# Designing a minibinder against plant LSm1

The target was the U6 snRNA-associated Sm-like protein LSm1 from flowering plants (Mesangiospermae). Its site lay along an exposed β-strand edge and the neighbouring face of the sheet, where a 69-residue minibinder was placed. All structures and binding effects described here were predicted by computation, and none was measured.

Target sequence: MNQKKIKSQPINYKEKILVWLRDGRKIIGTLRSFDHFDNVVVEGACERIIVDHYFSDIPFGLYVIRGENIMLMGELKTQELPNYMVRVSVQEIKDAKKTEIETLDLKETMRKRMEFLDCLD

Starting binder: MKEFDIEEYKEDFEEIQELGIEAMGLPKDKKFKIKKIEVSDSGYKLYVVAEDDNGNEYRFIIFFLKPLN

Predicted structure:
């Protein structure tokens, strides 16, 4: 059986990662474990909320994620967001997020994303 | 294992780019080229390597609800 080399999953333990959940939340933190059932344990986990150029990180601590809830997991290379990003309070980001969700642009983006994730053949 | 032909999925590259850009908090106008795509053995995941115009590589995994085969 001679086959093209299948790359093992590319993300190293103890790297800073982002996990994008199917419900839309983004969790950042340090990858502690990633098992063969795709369960992920994140140390020092925060939920990162971004609206336009505003953001806030809400801490959770140790967080366990079941693989069925993951849309995307990636290396978070940067130690920093771009310079134009502005940290705001938790209340401010929640208010901004509520307004964003009410727009058609976010709904259409999520619909398109779900269509992509449901099909490739 | 099935071979993944990047040319067959060319139109999907825009969606993969948009997912990667949004996931990593990059600007929407960021230039981001997909360098490599591999399908996991189970068929449920894409392993993606992308590169920005400064040569930085970005590695991420996209999780599908159905196997790619």
């Amino acid at each position: 059986m001679n086959q093209k080399k299948i790359k093992s999953q590319p993300i190293n333990y103890k790297e800073k990662i982002l996990v994008w959940l199917r419900d839309g939340r983004k969790i950042i933190g340090t990858l502690r474990s990633f098992d063969h059932f795709d369960n992920v344990v994140v140390e020092g986990a925060c939920e990162r909320i971004i609206v336009d150029h505003y953001f806030s990180d809400i801490p959770f601590g140790l967080y366990v994620i079941r693989g069925e809830n993951i849309m995307l997991m990636g290396e978070l290379k940067t130690q920093e967001l771009p310079n134009y990003m502005v940290r705001v309070s938790v209340q401010e980001i929640k208010d901004a997020k509520k307004t964003e969700i009410e727009t058609l642009d976010l709904k259409e983006t999520m619909r398109k994303r779900m269509e992509f994730l449901d099909c490739l053949d | 294992m099935k071979e993944f032909d990047i040319e067959e999925y060319k139109e999907d590259f825009e969606e993969i780019q948009e997912l990667g850009i949004e996931a990593m908090g990059l600007p929407k106008d960021k230039k981001f080229k997909i360098k490599k795509i591999e399908v996991s053995d189970s068929g449920y995941k894409l392993y993606v390597v992308a590169e920005d115009d400064n040569g930085n590589e970005y590695r991420f995994i996209i999780f599908f609800l159905k196997p790619l085969n």

At the start, the binder's third strand paired with the target's edge, with Arg59, Ile61 and Phe63 making backbone hydrogen bonds to target Glu75, Met73 and Met71, respectively. The binder's first helix lay across target Trp20 and Leu72 and reached Phe116. Each round tested substitutions in the reference, meaning the best design up to that point.

## The paired strand and the helix beside it

Round 1 made F64L, and the predicted call was weaker binding. Phe64, on the binder's third strand, had rested against target Leu117 and Leu120. Leucine only grazed these and target Arg22, while binder Pro27 lost contact with target Tyr84. The smaller side chain probably lacked the reach for this hydrophobic patch.

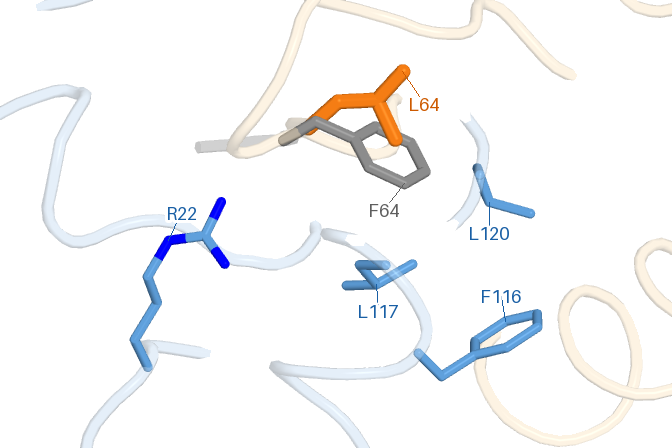
F64L near target Arg22, Phe116, Leu117 and Leu120, with the old side chain gray, the new one orange and target residues blue. Throughout, dashed lines are the polar contacts of just the one model drawn; the text goes by what most predictions agree on, which may be fewer bonds.

In round 2, the M1F, E15N, L19K, F63Y variant's affinity was estimated to be lower than the reference's. The binder shifted, and position 1 left target Ile6. On the helix, Asn15 and Lys19 no longer lay against target Phe116, though Lys19 still met Trp20. Tyr63 kept the strand pairing but lost target Phe34 and the backbone hydrogen bond to Arg22. Added polarity at hydrophobic contacts may have been costly, but no substitution was isolated.

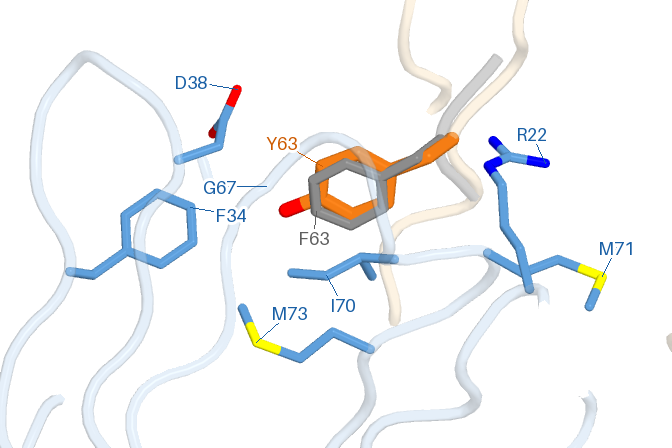
F63Y with target Arg22, Phe34, Asp38, Ile70 and Met71.

Given R59Y and I62W in round 3, the variant was expected to fall far short of the reference in binding. No reliable complex emerged. Binder Arg59 had touched target Pro10 and Glu75, and Ile62 had sat against target Leu72. Bulky rings at these positions could have crowded the paired strands.

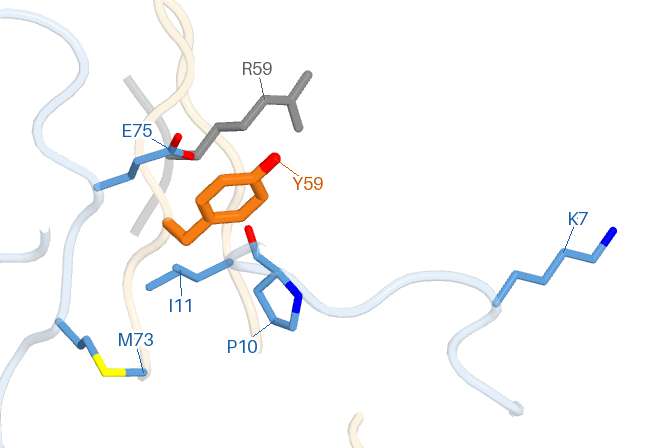
R59Y with target Pro10, Ile11, Met73 and Glu75.

Round 4 brought E38L, Y47F, R59A and F63H, which together were predicted to hurt binding badly. The binder could not be placed with confidence. Its Glu38 and Tyr47 had faced the target's N-terminal loop around Lys7. I would suspect the third strand more, since alanine removed most of the side chain at 59 and histidine put a polar ring where Phe63 had met target Phe34, Ile70 and Met71.

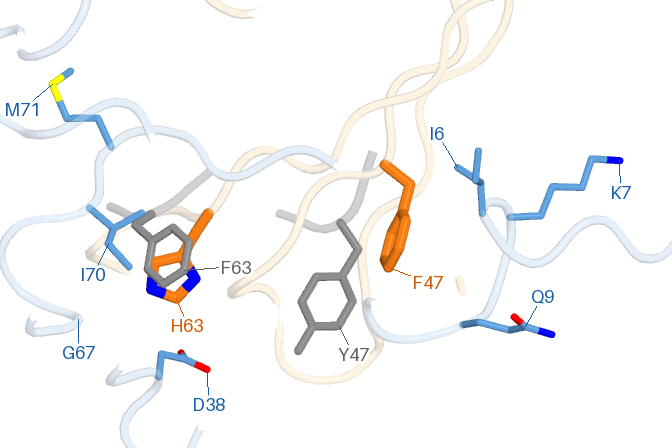
F63H and Y47F with target Lys7, Gln9, Asp38, Ile70 and Met71.

## The first strand and the central contacts

Round 5 made S40L, and the predicted call was stronger binding. Ser40, on the binder's first strand, had no lasting contact, whereas leucine reached target Ser8. The added packing apparently outweighed binder Tyr47 leaving target Gln9 and binder Asp41 approaching the like charge of target Asp38. This variant became the reference.

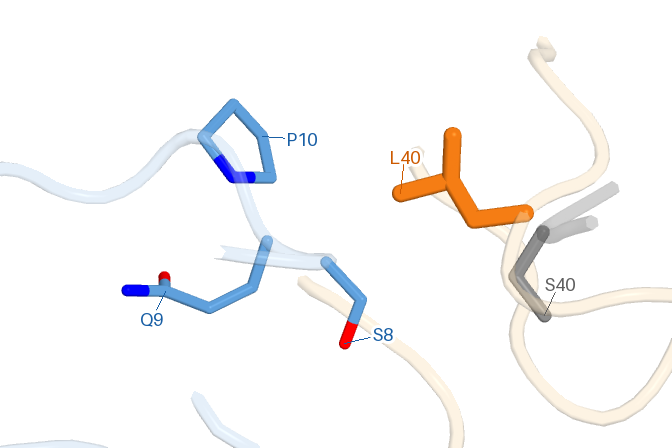
S40L with target Ser8, Gln9 and Pro10.

In round 6, the A23S, L40F, R59K, F63L variant's affinity was estimated to be far below the reference's. The binder moved. Its Ser23 gave up alanine's fit against target Trp20 and Leu72, and Phe40 merely brushed target Lys7 and Ser8. Lys59 and Leu63 retained their backbone pairing, but lost packing against target Glu75 and against Phe34, Met71 and Met73, respectively. Pairing alone seemed insufficient without well-fitted side chains.

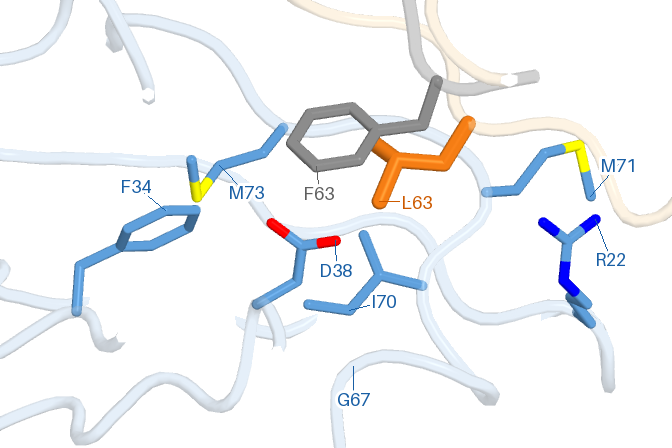
F63L with target Phe34, Asp38, Ile70, Met71 and Met73.

Given I61L and F63I in round 7, the variant was expected to bind much less well than the reference. It had no dependable docked position. Binder Ile61 had fitted against target Gln9, Pro10 and Ile11, near the hydrophobic seat of binder Phe63. Both replacements were also hydrophobic, which suggests that shape mattered at one or both positions.

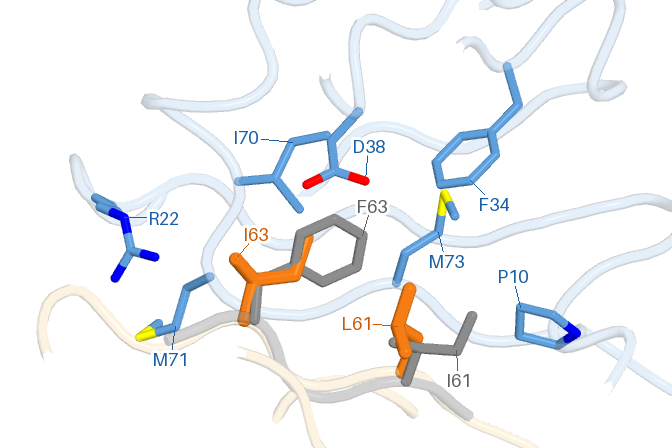
F63I and I61L with target Pro10, Phe34, Ile70, Met71 and Met73.

Round 8 paired E22Y with F63K, and this was predicted to hurt binding. Binder Tyr22 stayed on target Trp20 but lost the backbone hydrogen bond to Lys26. Binder Lys63 formed a salt bridge with target Asp38 and a hydrogen bond to the Gly67 backbone, while giving up packing on Phe34, Met71 and Met73. The new polar contacts apparently did not repay the combined losses.

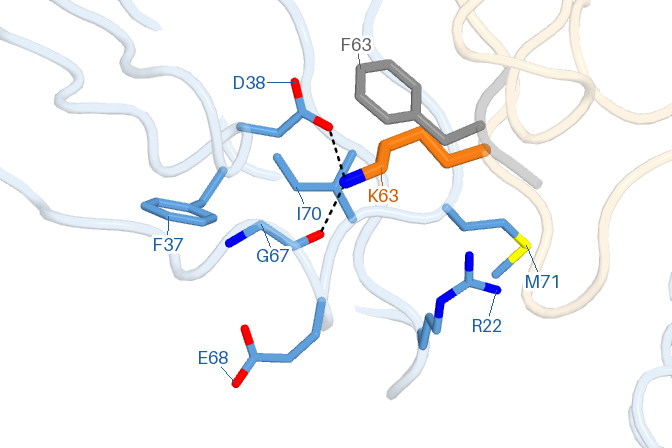
F63K with target Arg22, Asp38, Gly67, Ile70 and Met71.

## The loops and the helix face

Round 9 made G25N and S42E, and the predicted call was tighter binding. Gly25, just beyond the binder's helix, had offered no steady contact. Asparagine there hydrogen-bonded to target Lys26 and leaned on Ile50. Binder Glu42 stayed clear of the target, although neighbouring Asp41 gained a salt bridge with target Lys7. Either substitution could have contributed, and both entered the reference.

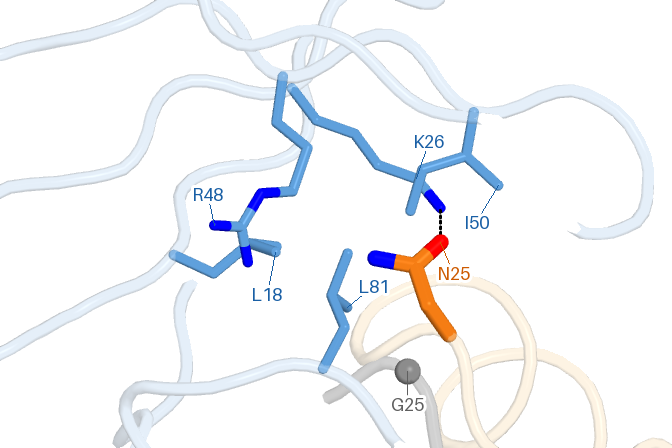
G25N with target Leu18, Lys26, Arg48, Ile50 and Leu81.

In round 10, the K36R variant's affinity was estimated to be much lower than the reference's. Neither side chain held a contact from this position on the binder's first strand. Yet the binder shifted, and its Asp41 lost the salt bridge to target Lys7. The local contacts do not explain so large an effect.

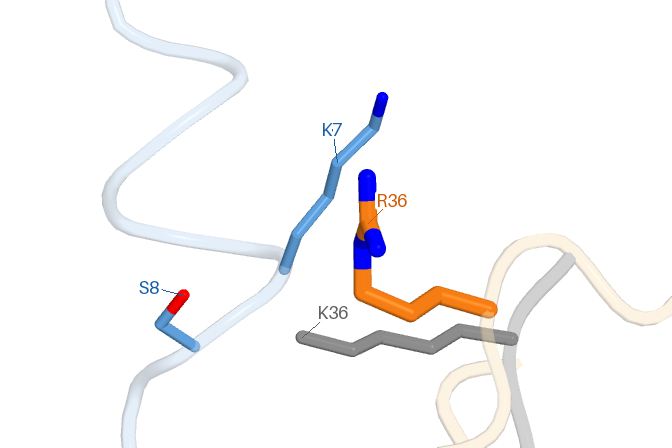
K36R with target Lys7 and Ser8, the old binder laid onto the new pose.

Given D12N, E15L, L19F and P27W in round 11, the variant was expected to fall short of the reference in binding. Binder positions 12 and 15 let go of target Phe116. Phe19 kept target Trp20 and traded Arg113 for Met71, while Trp27 settled against target Pro82 and Tyr84. Binder Glu22 and Asn25 also lost their hydrogen bonds to target Lys26, so the new aromatic contacts may have come at the expense of the helix's fit.

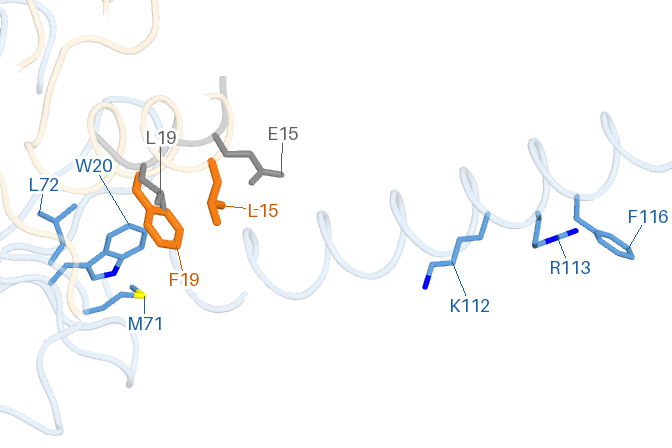
L19F and E15L with target Trp20, Met71, Arg113 and Phe116.

Round 12 combined E22T and L65M, which were predicted to weaken binding. Binder Thr22 preserved the contact with target Trp20 and the backbone hydrogen bond to Lys26, but could not replace glutamate's salt bridge to Arg113. Binder Met65 lay against target Arg22 as leucine had. Binder Asp41 also lost its bridge to target Lys7, making weaker charge pairing a plausible explanation.

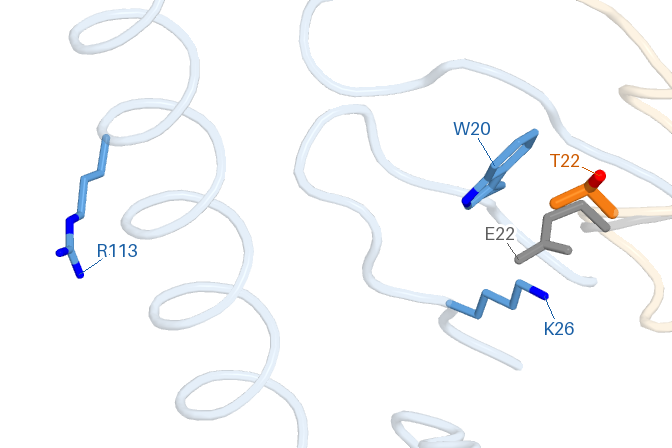
E22T with target Trp20, Lys26 and Arg113.

## The strand edge and the sheet face

Round 13 made A23V, R59Q, F63M and L65H, and the predicted call was far weaker binding. No trustworthy complex was obtained. Valine added bulk where binder Ala23 had nestled against target Trp20 and Leu72, and glutamine removed the charge pairing binder Arg59 with target Glu75. The hydrophobic contacts of binder Phe63 and Leu65 were altered too, so the cause could not be singled out.

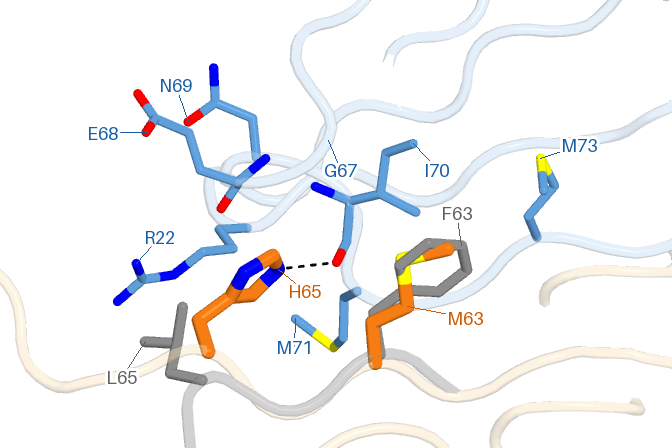
F63M and L65H with target Arg22, Ile70, Met71 and Met73.

In round 14, the E15K, P27E, D41E, R59E variant's affinity was estimated to be far lower than the reference's. Its placement was too uncertain to read new contacts. Binder Glu15, Pro27 and Asp41 had met target Phe116, Tyr84 and Lys7, respectively. The clearest chemical liability was Glu59, which would face the like charge of target Glu75, though that was not tested alone.

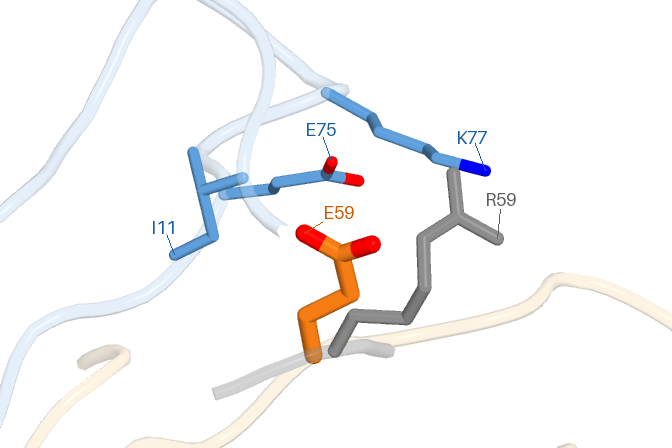
R59E with target Ile11, Glu75 and Lys77, the variant laid onto the earlier design's pose.

Given M24Y, N25W, Y47F and K66E in round 15, the variant was expected to surpass the reference in binding. Binder Met24 had only skimmed target Glu75, but tyrosine packed against Leu18, Glu75 and Leu76 and hydrogen-bonded to the Glu75 backbone. Binder Trp25 exchanged asparagine's hydrogen bond for a broad contact with target Leu18, Lys26, Arg48, Ile50 and Leu81.

Such rings suit a surface built from hydrophobic residues and the aliphatic stems of charged ones, and they probably supplied the gain, although neither was isolated. Binder Phe47 kept target Pro10, and Glu66 made no lasting contact. All four substitutions were carried forward.

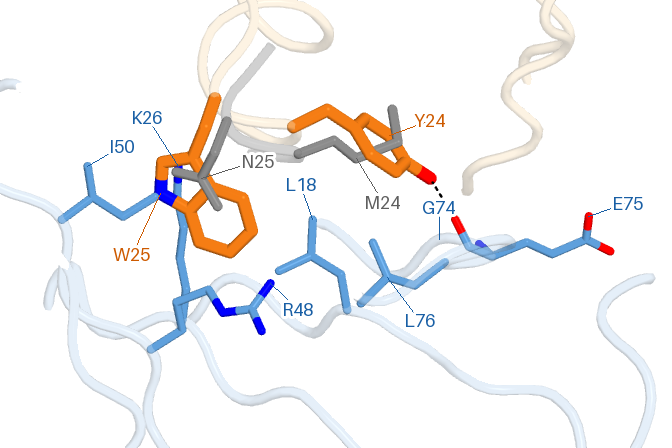
N25W and M24Y with target Leu18, Lys26, Arg48, Ile50, Glu75 and Leu76.

## The periphery

Round 16 introduced M1P, which was predicted to hurt binding severely. The binder's N-terminal methionine had no steady target contact in the reference, yet with proline no convincing complex formed. The contacts offer no explanation.

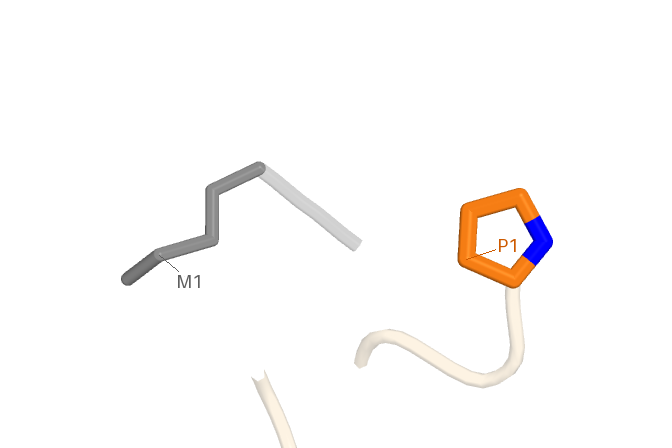
M1P, with the variant laid onto the earlier design's pose and no target residue close enough to draw.

Round 17 returned to F64L, and the predicted call was essentially no difference in binding. By now binder Phe64 only grazed target Arg22, and leucine did the same, although binder Leu19 and Phe63 lost contact with target Leu72 and Met73, respectively. Unlike in round 1, the ring was not packed against target Leu117 and Leu120, so there was presumably less to lose. The reference was kept.

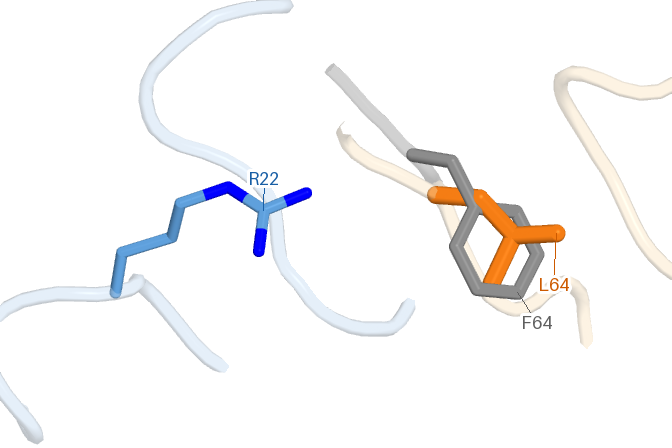
F64L with target Arg22.

In round 18, K36R was tried again, and the variant's affinity was estimated to be far below the reference's. Binder Lys36 still had no stable target contact, and this time the arginine variant could not be docked reliably. The result echoed round 10 and remained unexplained.

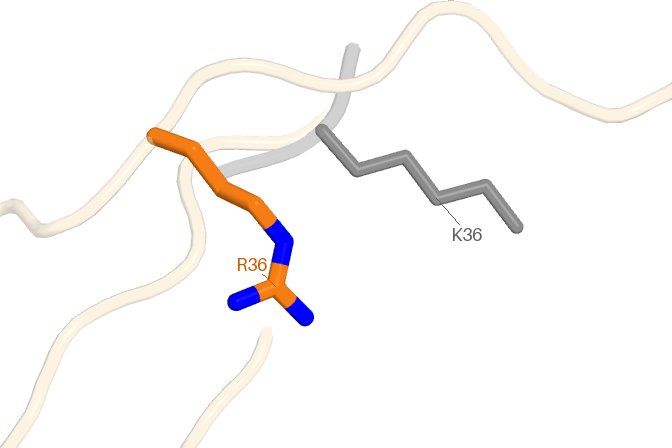
K36R, with the variant laid onto the earlier design's pose and no target residue close enough to draw.

## What the target asks of a binder

The best design came from round 15. It differed from the start by M24Y, G25W, S40L, S42E, Y47F and K66E, had a confidently modelled interface, and was predicted to bind far better.

Final binder: MKEFDIEEYKEDFEEIQELGIEAYWLPKDKKFKIKKIEVLDEGYKLFVVAEDDNGNEYRFIIFFLEPLN

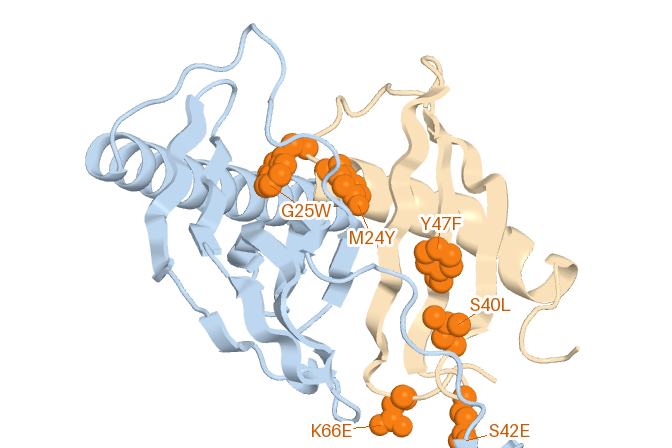
The final complex, with the target pale blue, the binder pale orange and the side chains that differ from the start as orange spheres.

The predictions favored a binder strand paired with target Met71, Met73 and Glu75. Along it, they favored arginine at 59 opposite target Glu75, isoleucine at 61 against Pro10 and Ile11, and phenylalanine at 63 among Phe34, Ile70, Met71 and Met73. Every variant that changed these positions fared worse, though always with other substitutions present.

On the binder's helix, the favored set was Leu19 and a small Ala23 over target Trp20 and Leu72, with Glu22 beside Trp20 and Lys26. Just beyond, aromatic side chains at 24 and 25 covered the surface around target Leu18, Ile50 and Leu76. Leucine at binder position 40 helped when introduced, although its contact was not prominent in the final interface.

The predictions argued against removing or reversing the charge at binder position 59, replacing the phenyl ring at 63, or adding polarity to the helix's hydrophobic face. They also disfavored Arg36 and Pro1 in the binder, a reminder that a position without target contacts is not necessarily free to change.